# Side-chain replacements in a minibinder against a Paenibacillus PIN domain protein

The target is a PIN domain-containing protein from Paenibacillus, possibly represented here by a single domain. Its site is a mostly helical surface, with aromatic and aliphatic side chains alongside polar and charged ones.

Target sequence: MSVLDTDGLGQTVFLEQSALMAFMNPEDPYYLKARTLFYDMDDMDRRLATTNYVVFETHQWLRNHFDYSDAQIFLNTMDKAAQKGVLTIIPSSPELEQEAKRLIIDFPNYQFSLNEALTAVVMLSYQMKRIFTFNPNYSFLPKMDREIKVLPSMW

Starting minibinder, 94 residues: DDEESENETDEEREARRARAEQRKQRLAAKLVTDEFLEFAEAFVADAGSPELAQFLEQYKAIRERALAGETYDALLDTLSGTAVFFIFMLSLAL

The two are predicted to dock like this:
């Protein structure tokens, strides 16, 4: 079970699903860049976080595009990384989910998926300022909180 | 017309590539330490997963090839993406 790290969450990097997928898929156009950027995070001693929804969707993606064995390796890896404190897996809650639904309704022009809206609500609620993603839809985050940096920022 | 390219000198680009290579070599060196092997064995034993146990045997085989002198780049390239993810995340815990 993951334990939320309330200290230093502003320096914690949110791992968005596209970054995980790019790291694990040699056919992803961002495969090599994802590998390099993950290694850079290790060098900077950054703490990591994600949501249980990202874990569930990534597991399903691995089942669909690879196989059961790969999906189980991923799941066990994430659980153990959380157990060892390298990664925080933030559980959704009814409150966070309702805020995500409200965000979708309040900003229809952004066309948020529920997972995208949940990521935004989680980052805002825990004051996370960094997200690692190759999904350009997350460019809305700095518009909601100017301190949020979308990594890779060098695009 | 790539603005990212316009802002990066040739010297800066080469330094970034050298830094990335150094990090890859650091990860690869962890693969062969006894400390990492012991940690990986304990992790897999605790998990009780047949999938992770099978992966541990693949890791041990690759470790032996690295100790015998194969380059770490070739070894990392032969692993599946989930295998490299496992090694990377486990190395962060160490």
């Amino acid at each position: 079970m993951s334990v939320l790290d309330t200290d230093g969450l502003g320096q914690t990097v949110f791992l968005e699903q596209s970054a995980l997928m790019a790291f694990m898929n040699p056919e992803d156009p961002y495969y090599l860049k994802a590998r390099t950027l993950f290694y850079d995070m290790d060098d900077m001693d950054r703490r990591l976080a994600t949501t249980n929804y990202v874990v569930f969707e990534t597991h399903q993606w691995l089942r669909n595009h690879f196989d059961y064995s790969d999906a189980q390796i991923f799941l066990n890896t994430m659980d153990k990384a959380a157990q060892k404190g390298v990664l925080t897996i933030i559980p959704s809650s009814p409150e966070l989910e309702q805020e995500a639904k409200r965000l979708i309704i309040d900003f229809p022009n952004y066309q948020f998926s529920l997972n995208e809206a949940l990521t935004a609500v989680v980052m805002l609620s825990y004051q996370m300022k960094r997200i690692f993603t190759f999904n350009p839809n997350y460019s809305f985050l700095p518009k909601m909180d100017r301190e949020i940096k979308v990594l890779p920022s060098m695009w | 017309d790539d603005e990212e390219s316009e802002n990066e000198t040739d010297e800066e680009r080469e330094a970034r590539r050298a830094r990335a290579e150094q990090r890859k070599q650091r990860l690869a060196a962890k693969l062969v330490t006894d400390e990492f092997l012991e940690f990986a064995e304990a992790f897999v034993a605790d998990a009780g997963s047949p999938e992770l146990a099978q992966f541990l045997e693949q890791y041990k085989a690759i470790r032996e090839r690295a100790l015998a002198g194969e380059t770490y780049d070739a070894l990392l390239d032969t692993l599946s993406g989930t295998a490299v993810f496992f090694i990377f995340m486990l190395s962060l815990a160490l």

All structures and binding outcomes here are predictions, with no affinity measurements behind them. Each variant is made from, and compared with, the best design so far, called the incumbent. Replacements are always in the binder.

## 1. L27P + D46S

Binder Leu27, in helix 1, rests against target Tyr39, while Asp46, in helix 2, forms a salt bridge with target Lys80. The variant is predicted to bind more weakly and is set aside. Neither new residue keeps a stable contact, and the binder shifts. Proline may distort the helix, and serine cannot supply the lost charge.

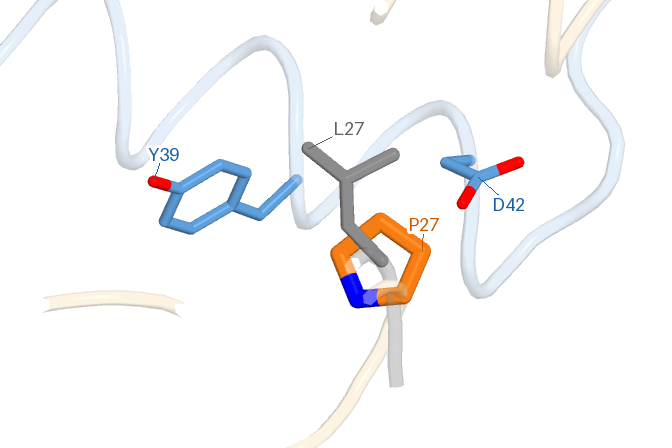
L27P beside target Tyr39 and Asp42, with the old side chain gray, the new one orange and target residues blue. Dashes in these pictures mark polar contacts in a single prediction; the description keeps to bonds found in a majority of the models.

## 2. E4W + F88Q

Binder loop residue Glu4 grazes target Lys33, Met154 and Trp155; Phe88, in helix 5, contacts target Phe23, Phe38, Tyr39 and Asp42. Predicted binding is essentially unchanged, so the incumbent stays. Trp4 meets target Pro152. Gln88 keeps the aromatic neighbors and hydrogen-bonds to target Asp42, perhaps offsetting the missing ring.

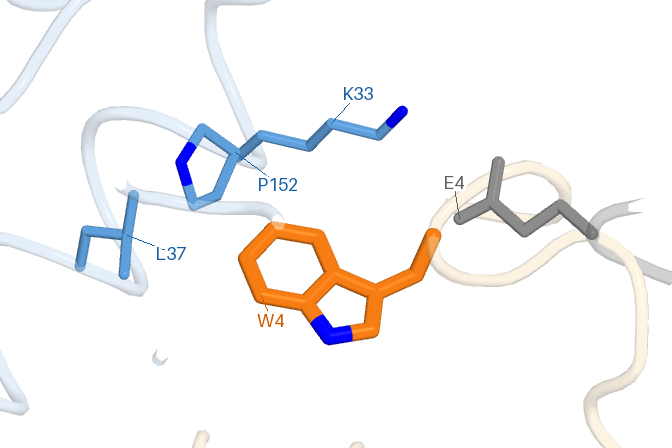
E4W with target Lys33, Leu37 and Pro152, the old binder superimposed on the new pose.

## 3. R23E + T82R

Binder Arg23, in helix 1, lies against target Tyr39 and forms salt bridges with Asp40 and Asp43. Binder Thr82, in helix 5, touches target Met24 and Leu62 and hydrogen-bonds to Asp70. This pair is predicted to bind far more weakly and is rejected. No reliable pose emerges, but charge repulsion at position 23 and crowding at 82 are both plausible.

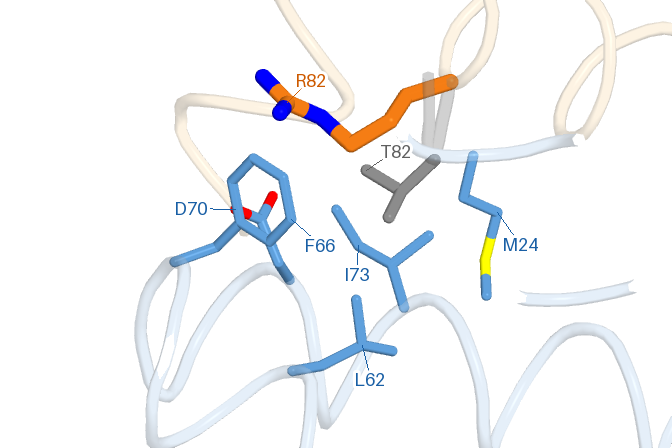
T82R with target Met24, Leu62 and Asp70.

## 4. L27M + F43V

Binder Leu27 touches target Tyr39, and Phe43, in helix 2, touches target Lys80. Predicted to bind far more tightly, the variant becomes the incumbent. Met27 reaches target Asp42 as well as Tyr39, Val43 retains the lysine contact, and binder Lys30 gains a salt bridge to target Asp42. A flexible methionine and a smaller valine may let the helices settle better, though their contributions cannot be separated.

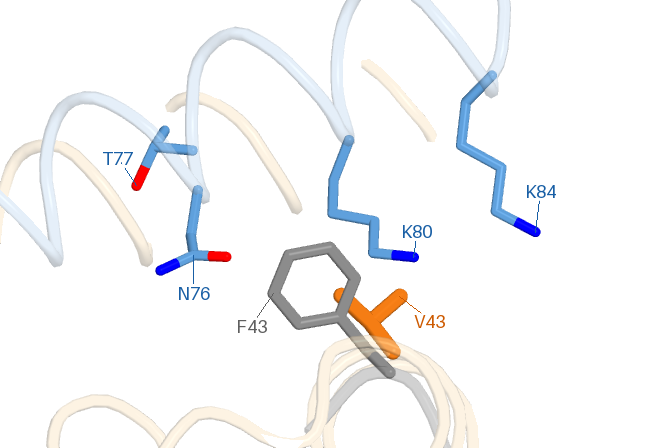
F43V with target Asn76, Thr77, Lys80 and Lys84.

## 5. F85V + L92F

In binder helix 5, Phe85 sits among target Leu20, Phe23, Met24, Phe38, Phe74, Thr77 and Met78, while Leu92 touches target Asp42. The resulting design is predicted to bind much more weakly and is dropped. It cannot be placed with confidence; valine is probably too short to fill the hydrophobic pocket.

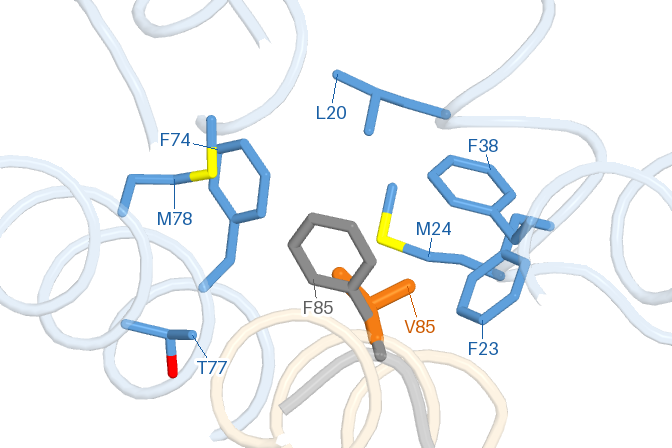
F85V amid target residues including Leu20, Phe23, Phe74 and Met78.

## 6. R26K + L92F

Binder Arg26, in helix 1, pairs with target Asp43, and Leu92 adjoins target Asp42. Predicted affinity is about the same, and neither replacement is kept. Lys26 preserves the salt bridge, while Phe92 spreads across target Phe38, Met41, Asp42, Leu48 and Val86. This tolerance points to F85V as the likelier problem in variant 5.

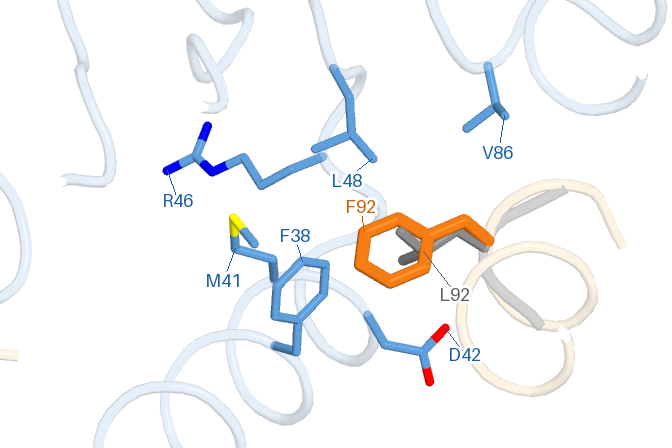
L92F with target Phe38, Met41, Asp42, Leu48 and Val86.

## 7. A47T + F85L

Binder Ala47, in helix 2, skims target Asn76 and Lys80, and binder Phe85 occupies the hydrophobic pocket. With little change in predicted binding, the incumbent stands. Thr47 remains peripheral. Leu85 loses target Phe38 and Met78 but holds the rest of the pocket, suggesting that a sufficiently long aliphatic side chain can replace the ring.

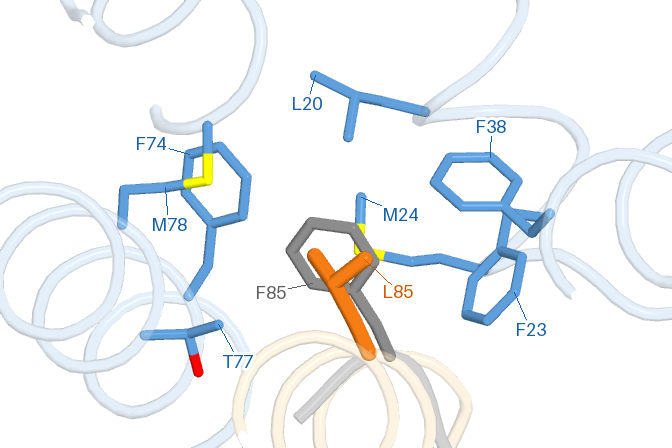
F85L with target Leu20, Phe23, Phe38 and Met78.

## 8. G81K + L90M

In binder helix 5, Gly81 lightly brushes target Phe23, Met24 and Arg35, while Leu90 has no lasting target contact. Together, the replacements give a design predicted to bind more weakly, and it is discarded. Lys81 meets target Met24 and Phe66, and Met90 meets target Lys80 and Ala81. The pose shifts and binder Asp46 loses its salt bridge, possibly because lysine needs more room than glycine leaves.

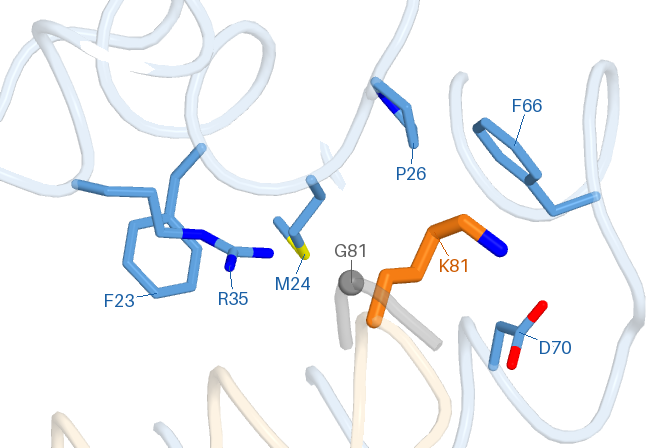
G81K with target Phe23, Met24, Arg35 and Phe66.

## 9. R23F + K24S

Binder Arg23 and Lys24 both lean on target Tyr39; the arginine also touches target Asp43 and pairs with Asp40. The incumbent survives, as the variant is predicted to bind more weakly. Binder Phe23 contacts target Tyr39 and Asp42 but cannot form a salt bridge, and Ser24 disengages. Removing positive charge beside this acidic patch is a likely cost.

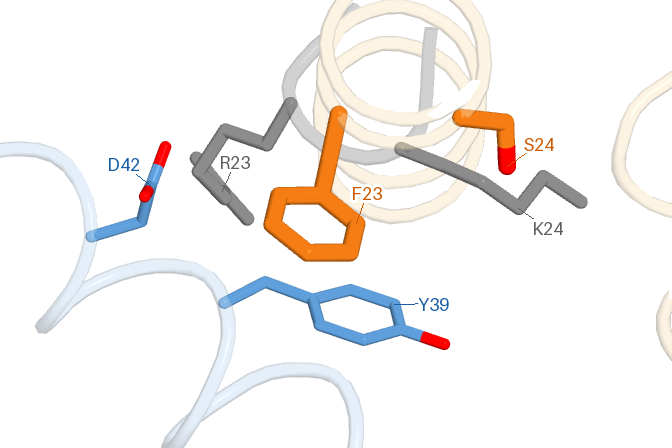
R23F + K24S with target Tyr39 and Asp42, the old binder overlaid on the new pose.

## 10. K24E + T78K

Binder Lys24 contacts target Tyr39, whereas Thr78, in helix 4, has no consistent target partner. This variant is predicted to bind more weakly and is not retained. Glu24 still touches the tyrosine and Lys78 stays unengaged, so their contacts do not explain the result. Glutamate may be disfavored near the target's aspartates.

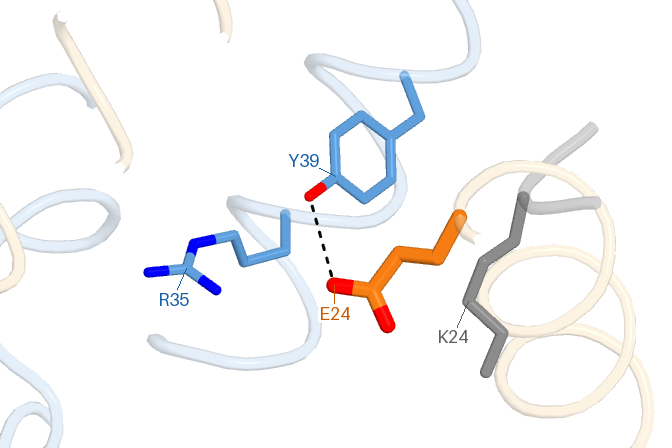
K24E with target Arg35 and Tyr39.

## 11. L90M + S91A

Binder Leu90 lacks a stable target contact, and its neighbor Ser91 hydrogen-bonds to target Asp42. The pair is predicted to bind more tightly, and both replacements are carried forward. Met90 lies against target Lys80 and Ala81, while Ala91 only grazes target Asp42. Added packing and alanine's helical preference may outweigh the lost hydrogen bond. Since variant 8 shares L90M, G81K looks the likelier liability there.

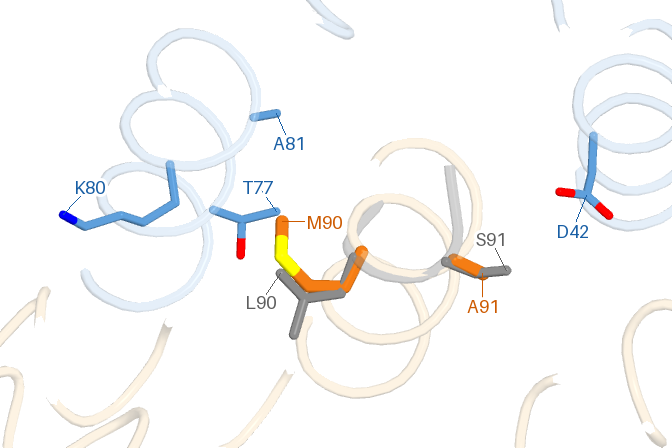
L90M + S91A with target Asp42, Thr77, Lys80 and Ala81.

## 12. E6D + S49H

Both positions lie in binder loops: Glu6 brushes target Trp155, and Ser49 hydrogen-bonds to target Asn76. Predicted to bind far more weakly, the variant is abandoned. Asp6 has no stable contact, His49 touches target Tyr68 instead, and binder Val43 moves from target Lys80 to Asn76. Losing the small hydrogen-bonding serine may disturb this edge of the interface.

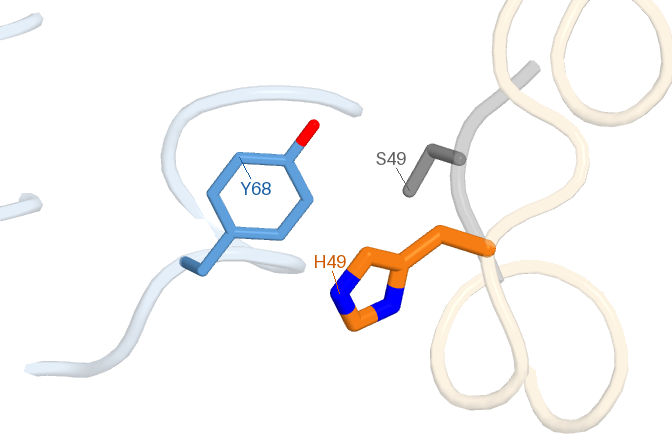
S49H with target Tyr68, the old binder superimposed on the new pose.

## 13. V84M + M89I

In binder helix 5, Val84 touches target Phe23, and Met89 reaches target Phe38, Leu48 and Thr77. The variant is predicted to bind more weakly, leaving the incumbent in place. Met84 adds target Arg35, but Ile89 gives up target Phe38 and Leu48, touching Thr77 and Ala81. Branched isoleucine probably lacks methionine's reach.

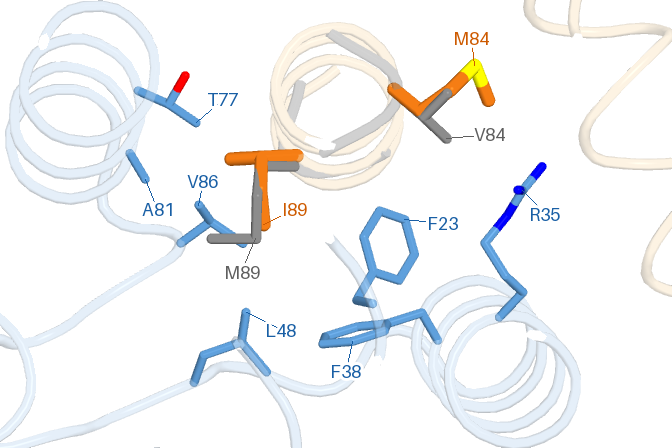
V84M + M89I with target Phe23, Arg35, Phe38, Leu48 and Thr77.

## 14. K24L + L76D

Binder Lys24 rests on target Tyr39, and Leu76, in helix 4, on target Arg35. This combination is predicted to bind much more weakly and is rejected. Leu24 keeps the tyrosine contact and Asp76 forms a salt bridge with the arginine, yet binder Phe88 and Met89 lose target Phe38, and Leu92 loses target Met41. The new ion pair apparently cannot compensate for poorer hydrophobic packing.

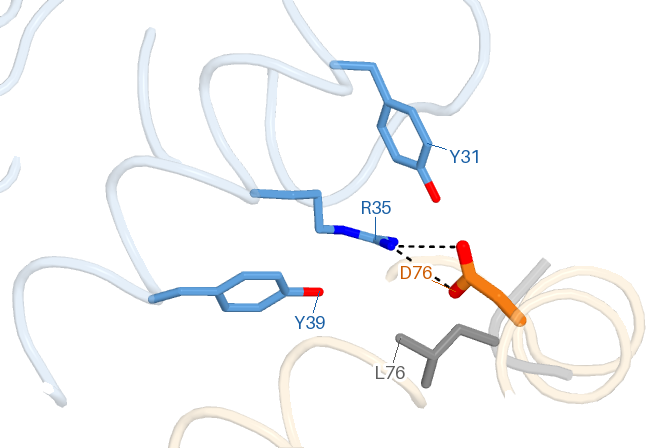
L76D with target Tyr31, Arg35 and Tyr39.

## 15. L92P

Binder Leu92 now contacts target Phe38, Met41 and Asp42. With proline there, the design is predicted to bind far more weakly, so leucine stays. Pro92 touches only target Val86, and binder Phe85 loses target Phe38. Proline shortens the side chain and probably also deforms the end of helix 5.

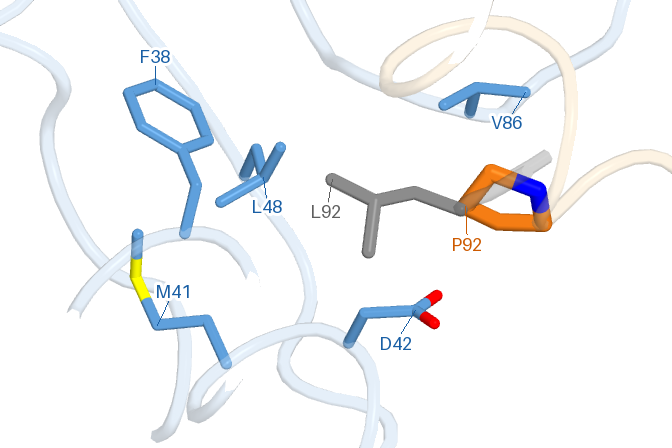
L92P with target Phe38, Met41, Asp42 and Val86.

## 16. F55V

Binder Phe55, in helix 3, makes no persistent contact with the target. The valine variant is predicted to bind more tightly and takes over as incumbent. Val55 packs against target Ile73, suggesting that a compact hydrophobic group fits where the ring could not engage.

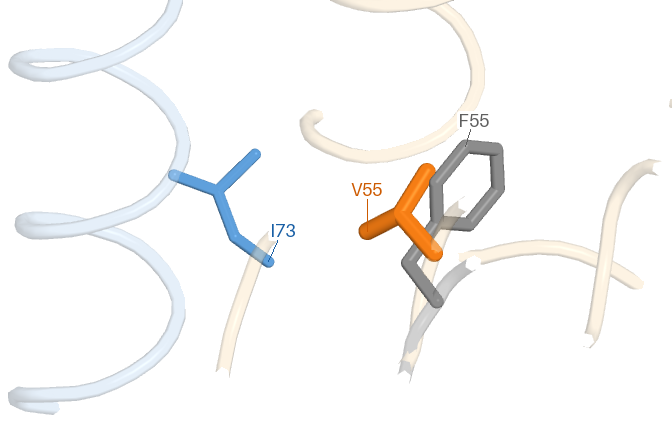
F55V with target Ile73.

## 17. A28L + F85L

Binder Ala28, in helix 1, has no regular target partner, while Phe85 fills the hydrophobic pocket. Predicted binding is comparable, and neither replacement is adopted. Leu28 remains unengaged, and Leu85 keeps every pocket contact except target Met78, again suggesting that leucine is large enough.

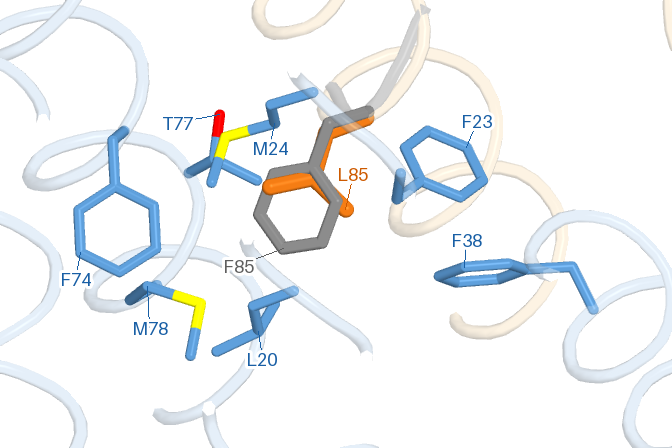
F85L with target Phe23, Phe38, Phe74 and Met78.

## The best design and the target's preferences

The best design, variant 16, carries L27M + F43V + F55V + L90M + S91A. Its interface is modelled with confidence, and it is predicted to bind far more tightly than the starting design.

Final sequence: DDEESENETDEEREARRARAEQRKQRMAAKLVTDEFLEFAEAVVADAGSPELAQVLEQYKAIRERALAGETYDALLDTLSGTAVFFIFMMALAL

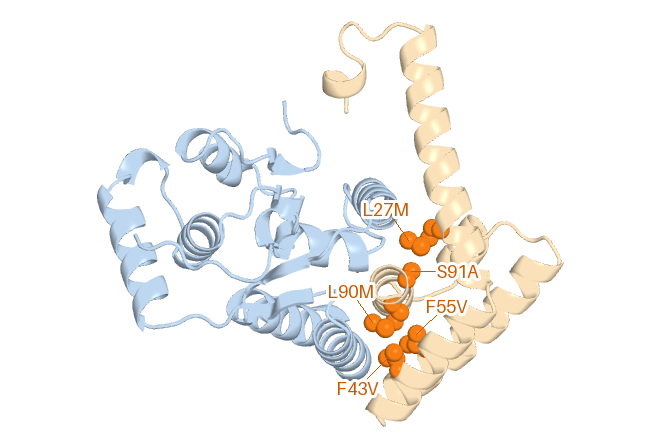
The final complex, with the target pale blue, the binder pale orange and side chains that differ from the start as orange spheres.

The predictions favor a hydrophobic face on binder helix 5: phenylalanine or leucine at 85, long methionines at 89 and 90, and leucine or phenylalanine at 92. Position 88 appears to tolerate glutamine. Around this core, they favor binder Met27, compact valines at 43 and 55, Leu76 against target Arg35, and positive charge at 23, 24, 26 and 30 near the target's acidic patch. Small hydrogen-bonding residues at binder positions 49 and 82 suit target Asn76 and Asp70, respectively.

The predictions disfavor proline in the contacting helices, loss of helix 1's positive charge, bulky residues at 49, 81 or 82, aspartate at 76, valine at 85 and isoleucine at 89. Only F55V and L92P are tested alone, so the other preferences are inferred from paired replacements and modelled contacts.